# A nanobody against mercuric reductase from Trueperella

The binder covers a helix, the neighbouring strands and the adjoining loops of mercuric reductase from Trueperella. The target sequence may be just one domain of the enzyme.

Target: MIKIYVDGMTCNNCVSHVTEELTAISGIDEVIVTLDADGTSTVEVVGEATDDQLREAIDEAGYDLVRIER

Starting nanobody (VHH): QVQLQESGGGLVQAGGSLRLSCAASERDDSIKSMGWFRQAPGREREFLAQIEWYRPVKYYAESVKDRTTISRDNAKNTVYLEMNNLNADDTGIYFCAASSRYYARKPEEYDYWGQGTQVTVSS

The two are predicted to dock like this:
Amino acid sequence: MIKIYVDGMTCNNCVSHVTEELTAISGIDEVIVTLDADGTSTVEVVGEATDDQLREAIDEAGYDLVRIER
Amino acid sequence: QVQLQESGGGLVQAGGSLRLSCAASERDDSIKSMGWFRQAPGREREFLAQIEWYRPVKYYAESVKDRTTISRDNAKNTVYLEMNNLNADDTGIYFCAASSRYYARKPEEYDYWGQGTQVTVSS
């Protein structure tokens, strides 16, 4: 399981854009979102993805990837 | 029209687990997600978890994430909620709900609601 921290997901469409980009990565089996009221969200990814794939997905969605924990 | 029926509520001892089911009466292609809420006496409905019907995506409230699991069985038109390590603050009516949105955290974003099932946690 890969845990990523994403900044800026403050609206429903924001969350939908991130999940759309992440689910497009072919190695990902599941995406689990936990929203913090203060703006930085935790997203857990089940499956396989490189750091570059994760950064590109979050960048395409328009948000900031703060860090990745493996 | 879709109707939602919760089951699995009742009396549970502190430290125990609850396992709820929510069956949808029919498949409706406009429904994109299903969620679970609860309402303690005198409080507003609280979002717990949501699962998307057609994508492998789940959402959790931070306050319950560490002890809560949402899942689904598409063949049975059913979603499930499991919550472990219960305490008295978990007492309330648990509601299943369905939304035409992929992500929906607020009660007003849900289009269909079950009747609710009472969960009571005793010490």

Numbering runs sequentially along each chain, not by an antibody scheme. All structures and all shifts in binding are computed, and none has been checked by measurement.

At the start, the binder's CDR2 lies along the target strand, with backbone hydrogen bonds from Pro56, Lys58 and framework Tyr60 to target Val31 and Val33. The binder's Arg55, Val57 and Tyr59 meet Thr19 on the target helix, while its CDR3 reaches target Asn12, Val15 and Leu35. Each candidate is built from the working design, the best so far, and compared with it.

## CDR3 at Asn12 and CDR2 along the strand

Taken together, R101E, A104S and R105E in CDR3 appear neutral for predicted binding. Position 101 loses a faint contact with target Asn12, Ser104 gains one, and position 105 still grazes target Leu35. The backbone of binder Tyr103 adds a hydrogen bond to Asn12. Both charge reversals fall at lightly engaged positions, which may explain the tolerance. The edits are not kept.

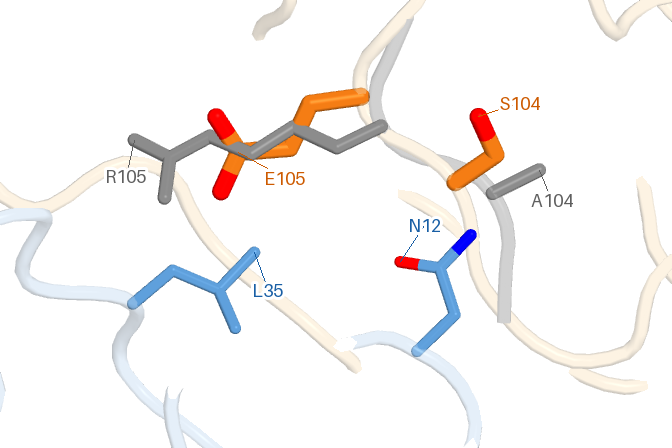
R105E and A104S near target Asn12 and Leu35, with old side chains gray, new ones orange and target residues blue. Dashes in these pictures mark polar contacts in a single prediction; the text follows the consensus of the predictions, so the two can differ.

With V57L and Y103F, binding is expected to fall far below that of the working design. Val57 originally rests on target Thr19, and Tyr103 on target Asn12, Val15 and Leu35. Both edits look conservative, yet the candidate cannot be placed reliably, so contacts do not explain the loss.

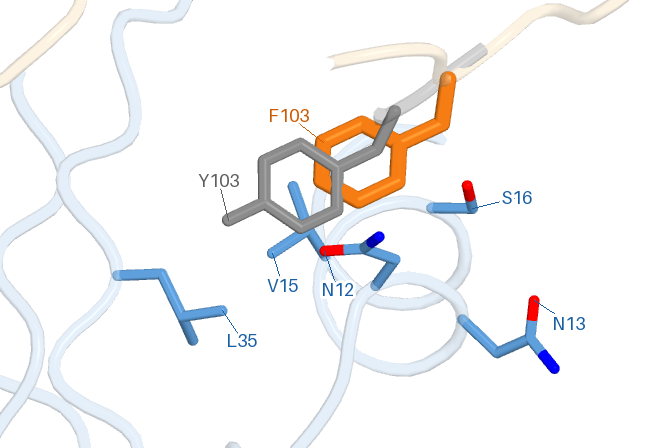
Y103F with target Asn12, Val15, Ser16 and Leu35.

The E52L, P56L, V57T candidate performs far worse in prediction. Glu52 has no lasting target contact, but Pro56 sits against target Asp29 and Glu30, and Val57 against Thr19. No dependable complex emerges. Losing proline's rigidity may loosen the backbone that pairs with target Val31.

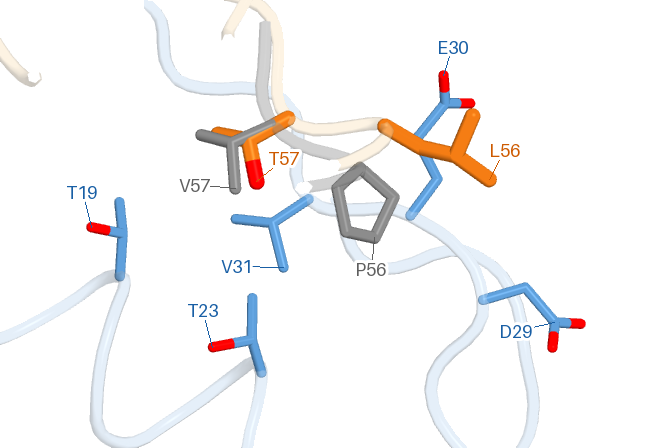
V57T and P56L, overlaid on the working design's pose, near target Thr19, Asp29, Glu30 and Val31.

For Y59H with R101S, the prediction is a looser binder. Tyr59 spans target Val15, Thr19 and Val33, whereas the smaller, more polar histidine reaches only Val33. Ser101 gives up the light touch on target Asn12, and the Tyr103 backbone bonds to that residue. Poorer coverage of the patch between helix and strand is the likely cost.

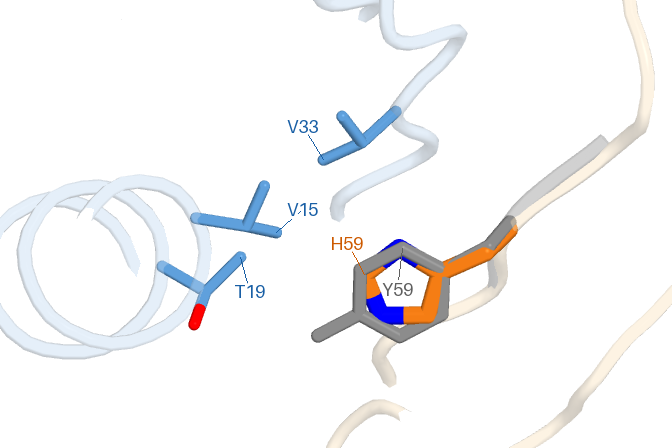
Y59H with target Val15, Thr19 and Val33.

## The helix face

The predicted consequence of R55A, Y59G and Y103R is greatly weakened binding. These edits remove Arg55's hydrogen bond to target Thr19, strip away the ring over Val15 and Val33, and put a charge where Tyr103 meets Val15 and Leu35. Any of them could matter, and the new arrangement is unresolved.

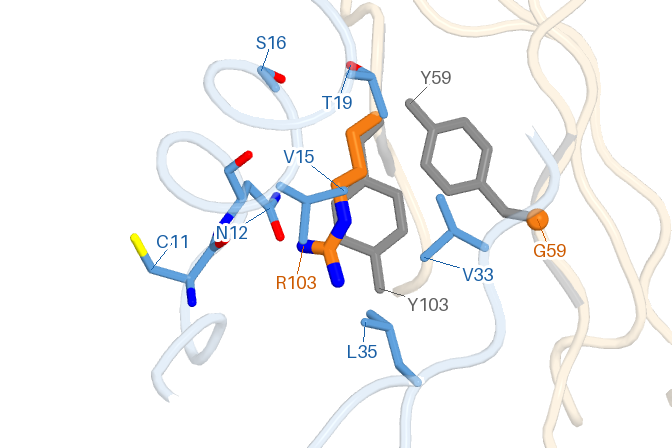
Y103R and Y59G, overlaid on the working design's pose, with target Asn12, Val15, Thr19, Val33 and Leu35.

As a pair, E52T and E109N appear to disfavor binding strongly in the model. Only Glu109 has a steady contact beforehand, a hydrogen bond to target Asn12. Asparagine is shorter and uncharged and may not sustain it, though no trustworthy pose is available to show this.

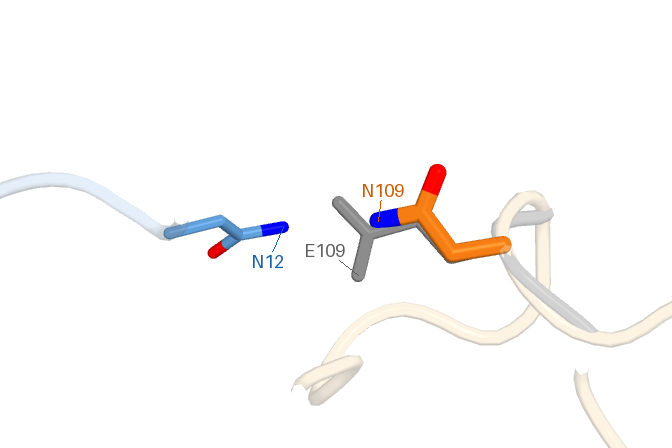
E109N, overlaid on the working design's pose, near target Asn12.

Once R55K and E109R are made, binding is expected to drop sharply. Both original residues form hydrogen bonds, Arg55 to target Thr19 and Glu109 to target Asn12. Lysine keeps the charge but lacks arginine's broad donor group, while Arg109 replaces an acceptor with a donor. Where this candidate sits is uncertain.

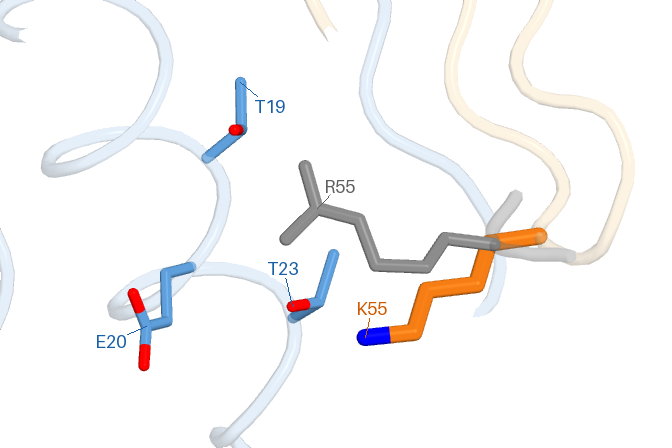
R55K, overlaid on the working design's pose, with target Thr19, Glu20 and Thr23.

The V57M, Y103F candidate fares worse than the working design in prediction. Met57 extends beyond target Thr19 to Thr23 and Val31, and Phe103 keeps tyrosine's partners. The contacts do not account for the decline: touching more of the target does not guarantee a better design.

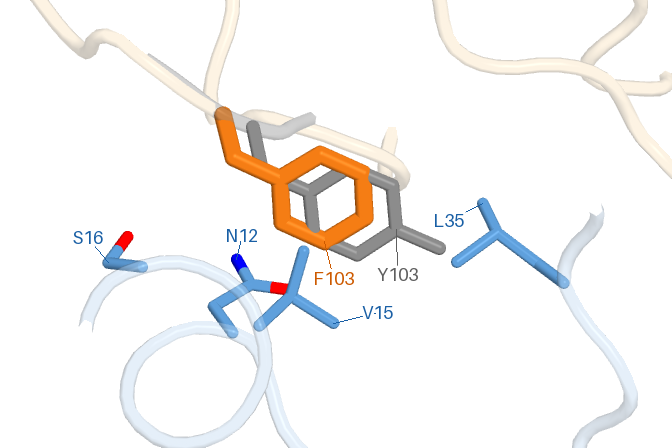
Y103F with target Asn12, Val15, Ser16 and Leu35.

For P56K, V57Y and Y59V, the forecast is a much looser binder. Position 56 loses its rigid ring beside target Asp29 and Glu30, position 57 gains bulk at Thr19, and position 59 shrinks over Val15 and Val33. The model settles on no placement, perhaps because CDR2 no longer matches the surface.

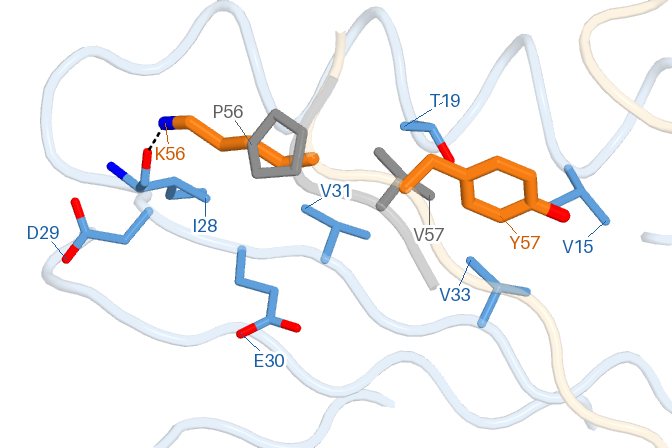
V57Y and P56K with target Thr19, Asp29, Glu30 and Val31.

R55E with Y59Q has the predicted consequence of much weaker binding. Glutamate replaces the donor to target Thr19 and brings negative charge toward an acidic target surface. Glutamine offers Val15 and Val33 a polar amide instead of a ring. Both are plausible costs, but the pose is too uncertain to tell.

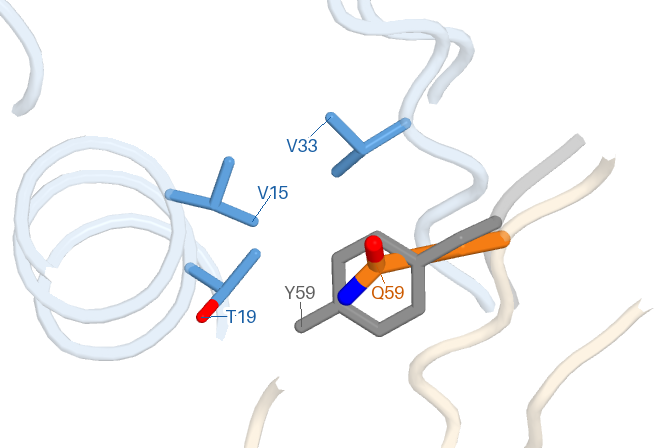
Y59Q with target Val15, Thr19 and Val33.

## The strand edge and the ring at position 103

Taken together, K58R and Y103W appear to disfavor modelled binding. Arg58 retains the salt bridge to target Glu30, the backbone pairing and the contact with Ile32, but no longer lies against Glu30. Trp103 meets the same residues as tyrosine, and binder Val57 gains target Val31. The larger side chains may fit less neatly, though the contacts say little.

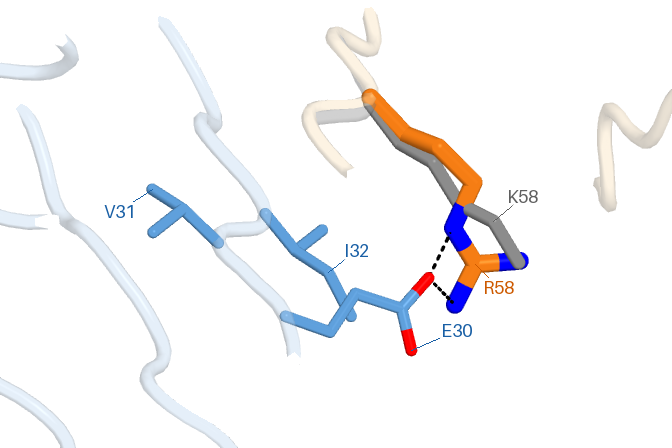
K58R with target Glu30, Val31 and Ile32.

With R55Y and R101S, binding is expected to decrease. Tyr55 finds no stable partner, so the hydrogen bond to target Thr19 disappears, and Ser101 loses the marginal contact with Asn12. The missing hydrogen bond seems the likelier cause, but neither edit is isolated.

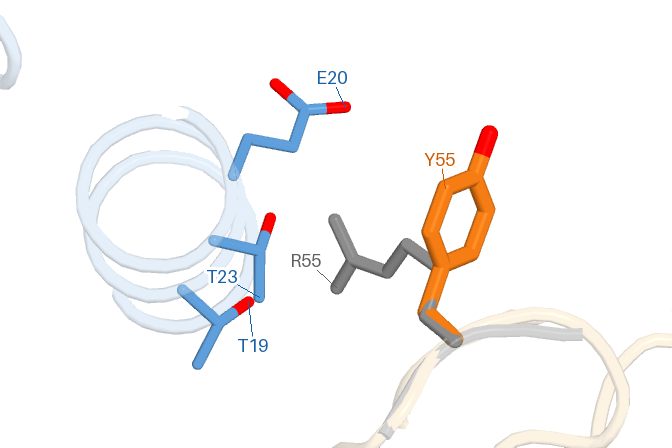
R55Y with target Thr19, Glu20 and Thr23.

The Y103F, A104S candidate performs better in prediction and becomes the working design. Phe103 preserves the packing against target Asn12, Val15 and Leu35, while Ser104 hydrogen-bonds to Asn12, which alanine's side chain cannot do. In CDR2, Arg55 adds a bond to target Thr23 and Val57 reaches Val31. Each edit appears earlier in other combinations without a gain, so the credit belongs to the pair.

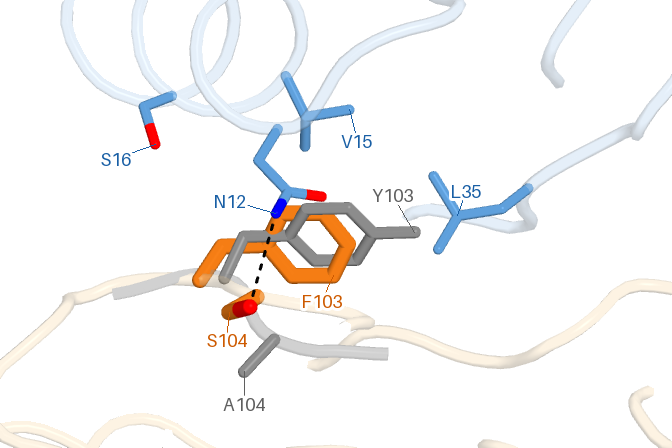
Y103F and A104S with target Asn12, Val15, Ser16 and Leu35.

## Around Thr19 and Asn12

For R55Y, Y59R and R105A, the prediction is a far looser binder. In the working design, Arg55 bonds to target Thr19 and Thr23, Tyr59 covers the valine patch, and Arg105 bonds to the target's Thr10 backbone and leans on Leu35. The edits remove both arginines and put charge on a largely nonpolar spot. No reliable pose results.

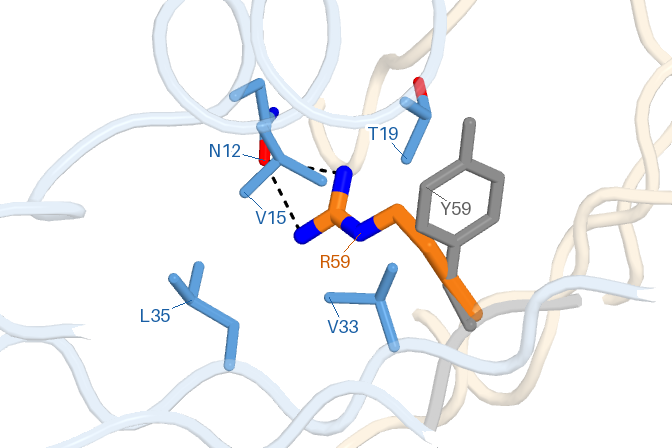
Y59R with target Val15, Thr19, Val33 and Leu35.

The computed consequence of R55N and Y59H is severely weakened binding. The short Asn55 holds neither target Thr19 nor Thr23, His59 again keeps only Val33, and binder Val57 loses Val31. CDR2 seems to give up much of its hold on the helix.

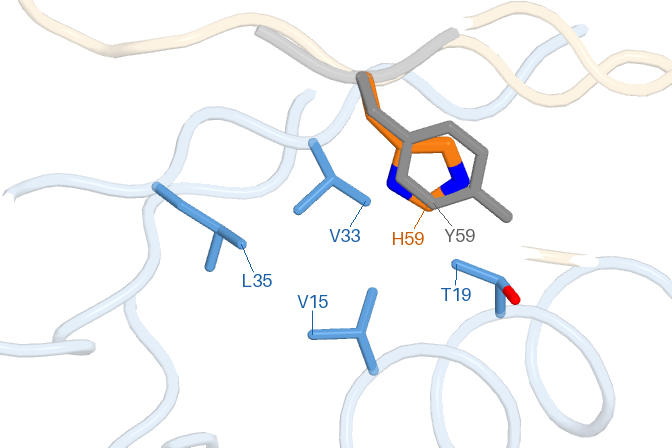
Y59H with target Val15, Thr19, Val33 and Leu35.

As a set, E52L, V57S and K106T appear to disfavor predicted binding heavily. Glu52 and Lys106 only brush target Thr19 and Asn12, respectively, whereas Val57 nestles against Thr19 and Val31. Serine would offer less nonpolar surface there, but the complex is unresolved and the edits cannot be separated.

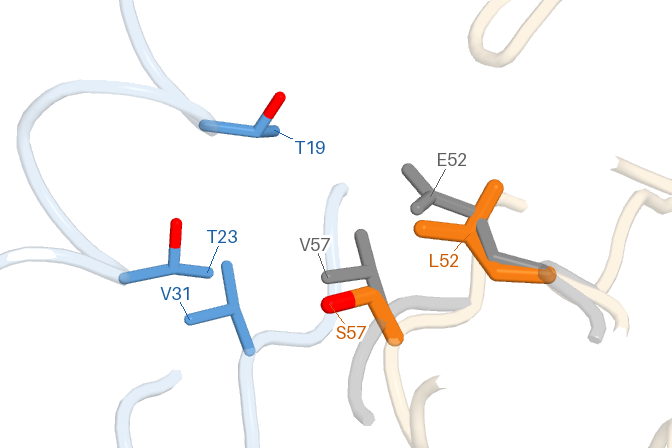
V57S and E52L, overlaid on the working design's pose, near target Thr19, Thr23 and Val31.

Once D28T, S99T and K106E are made, binding is expected to increase, and this candidate becomes the working design. Position 28 in CDR1 and position 99 in CDR3 have no steady target contact before or after, and position 106 still only skims target Asn12. Binder Arg105, however, gains a hydrogen bond to Asn12. An indirect adjustment of CDR3 is possible, though the edited residues' own contacts do not explain the gain.

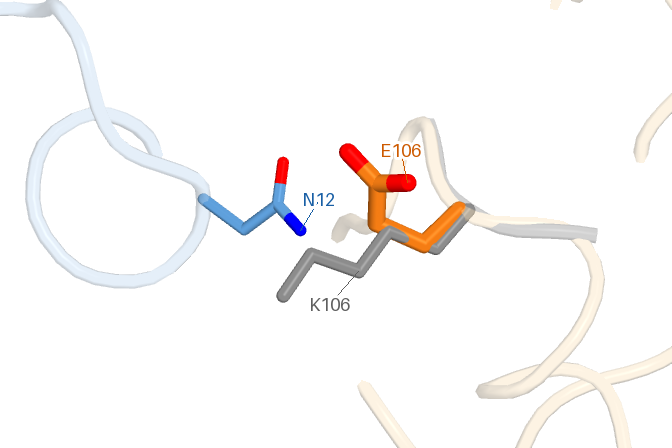
K106E near target Asn12.

## The complete interface

The best design carries D28T, S99T, Y103F, A104S and K106E. It is predicted to bind far better than the starting nanobody, with a confidently modelled interface.

Final sequence: QVQLQESGGGLVQAGGSLRLSCAASERTDSIKSMGWFRQAPGREREFLAQIEWYRPVKYYAESVKDRTTISRDNAKNTVYLEMNNLNADDTGIYFCAATSRYFSREPEEYDYWGQGTQVTVSS

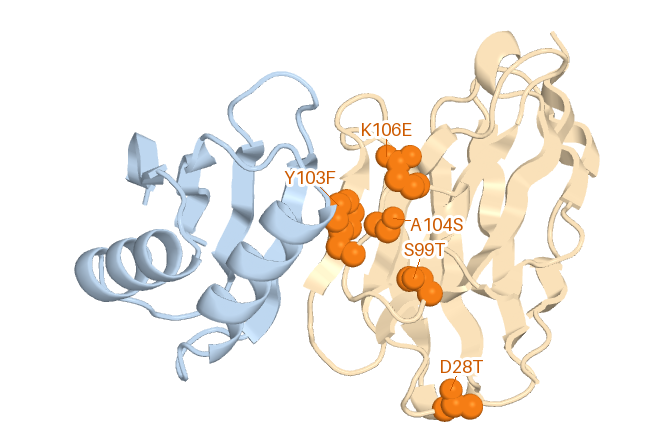
The whole final complex, with the target pale blue, the binder pale orange and side chains that differ from the start as orange spheres.

Along the target strand, the predictions favor backbone pairing from binder Pro56, Lys58 and Tyr60, with salt bridges from Lys58 to target Glu30 and from framework Lys65 to target Glu44. At the helix, they favor a long donor, Arg55, for target Thr19 and Thr23, a compact nonpolar Val57, and Tyr59 across target Val15, Thr19 and Val33.

Target Leu35 is met by the binder's Phe103, Arg105 and framework Phe47. Around target Asn12, the predictions favor hydrogen-bonding partners: binder Ser104, Arg105 and Glu109.

Every candidate that replaces binder Arg55, Pro56, Val57, Lys58, Tyr59 or Glu109 fares worse, although always with other edits present. The predictions therefore favor keeping these residues, and avoiding smaller, more polar or charged replacements for the ring at 59 and extra bulk at 57.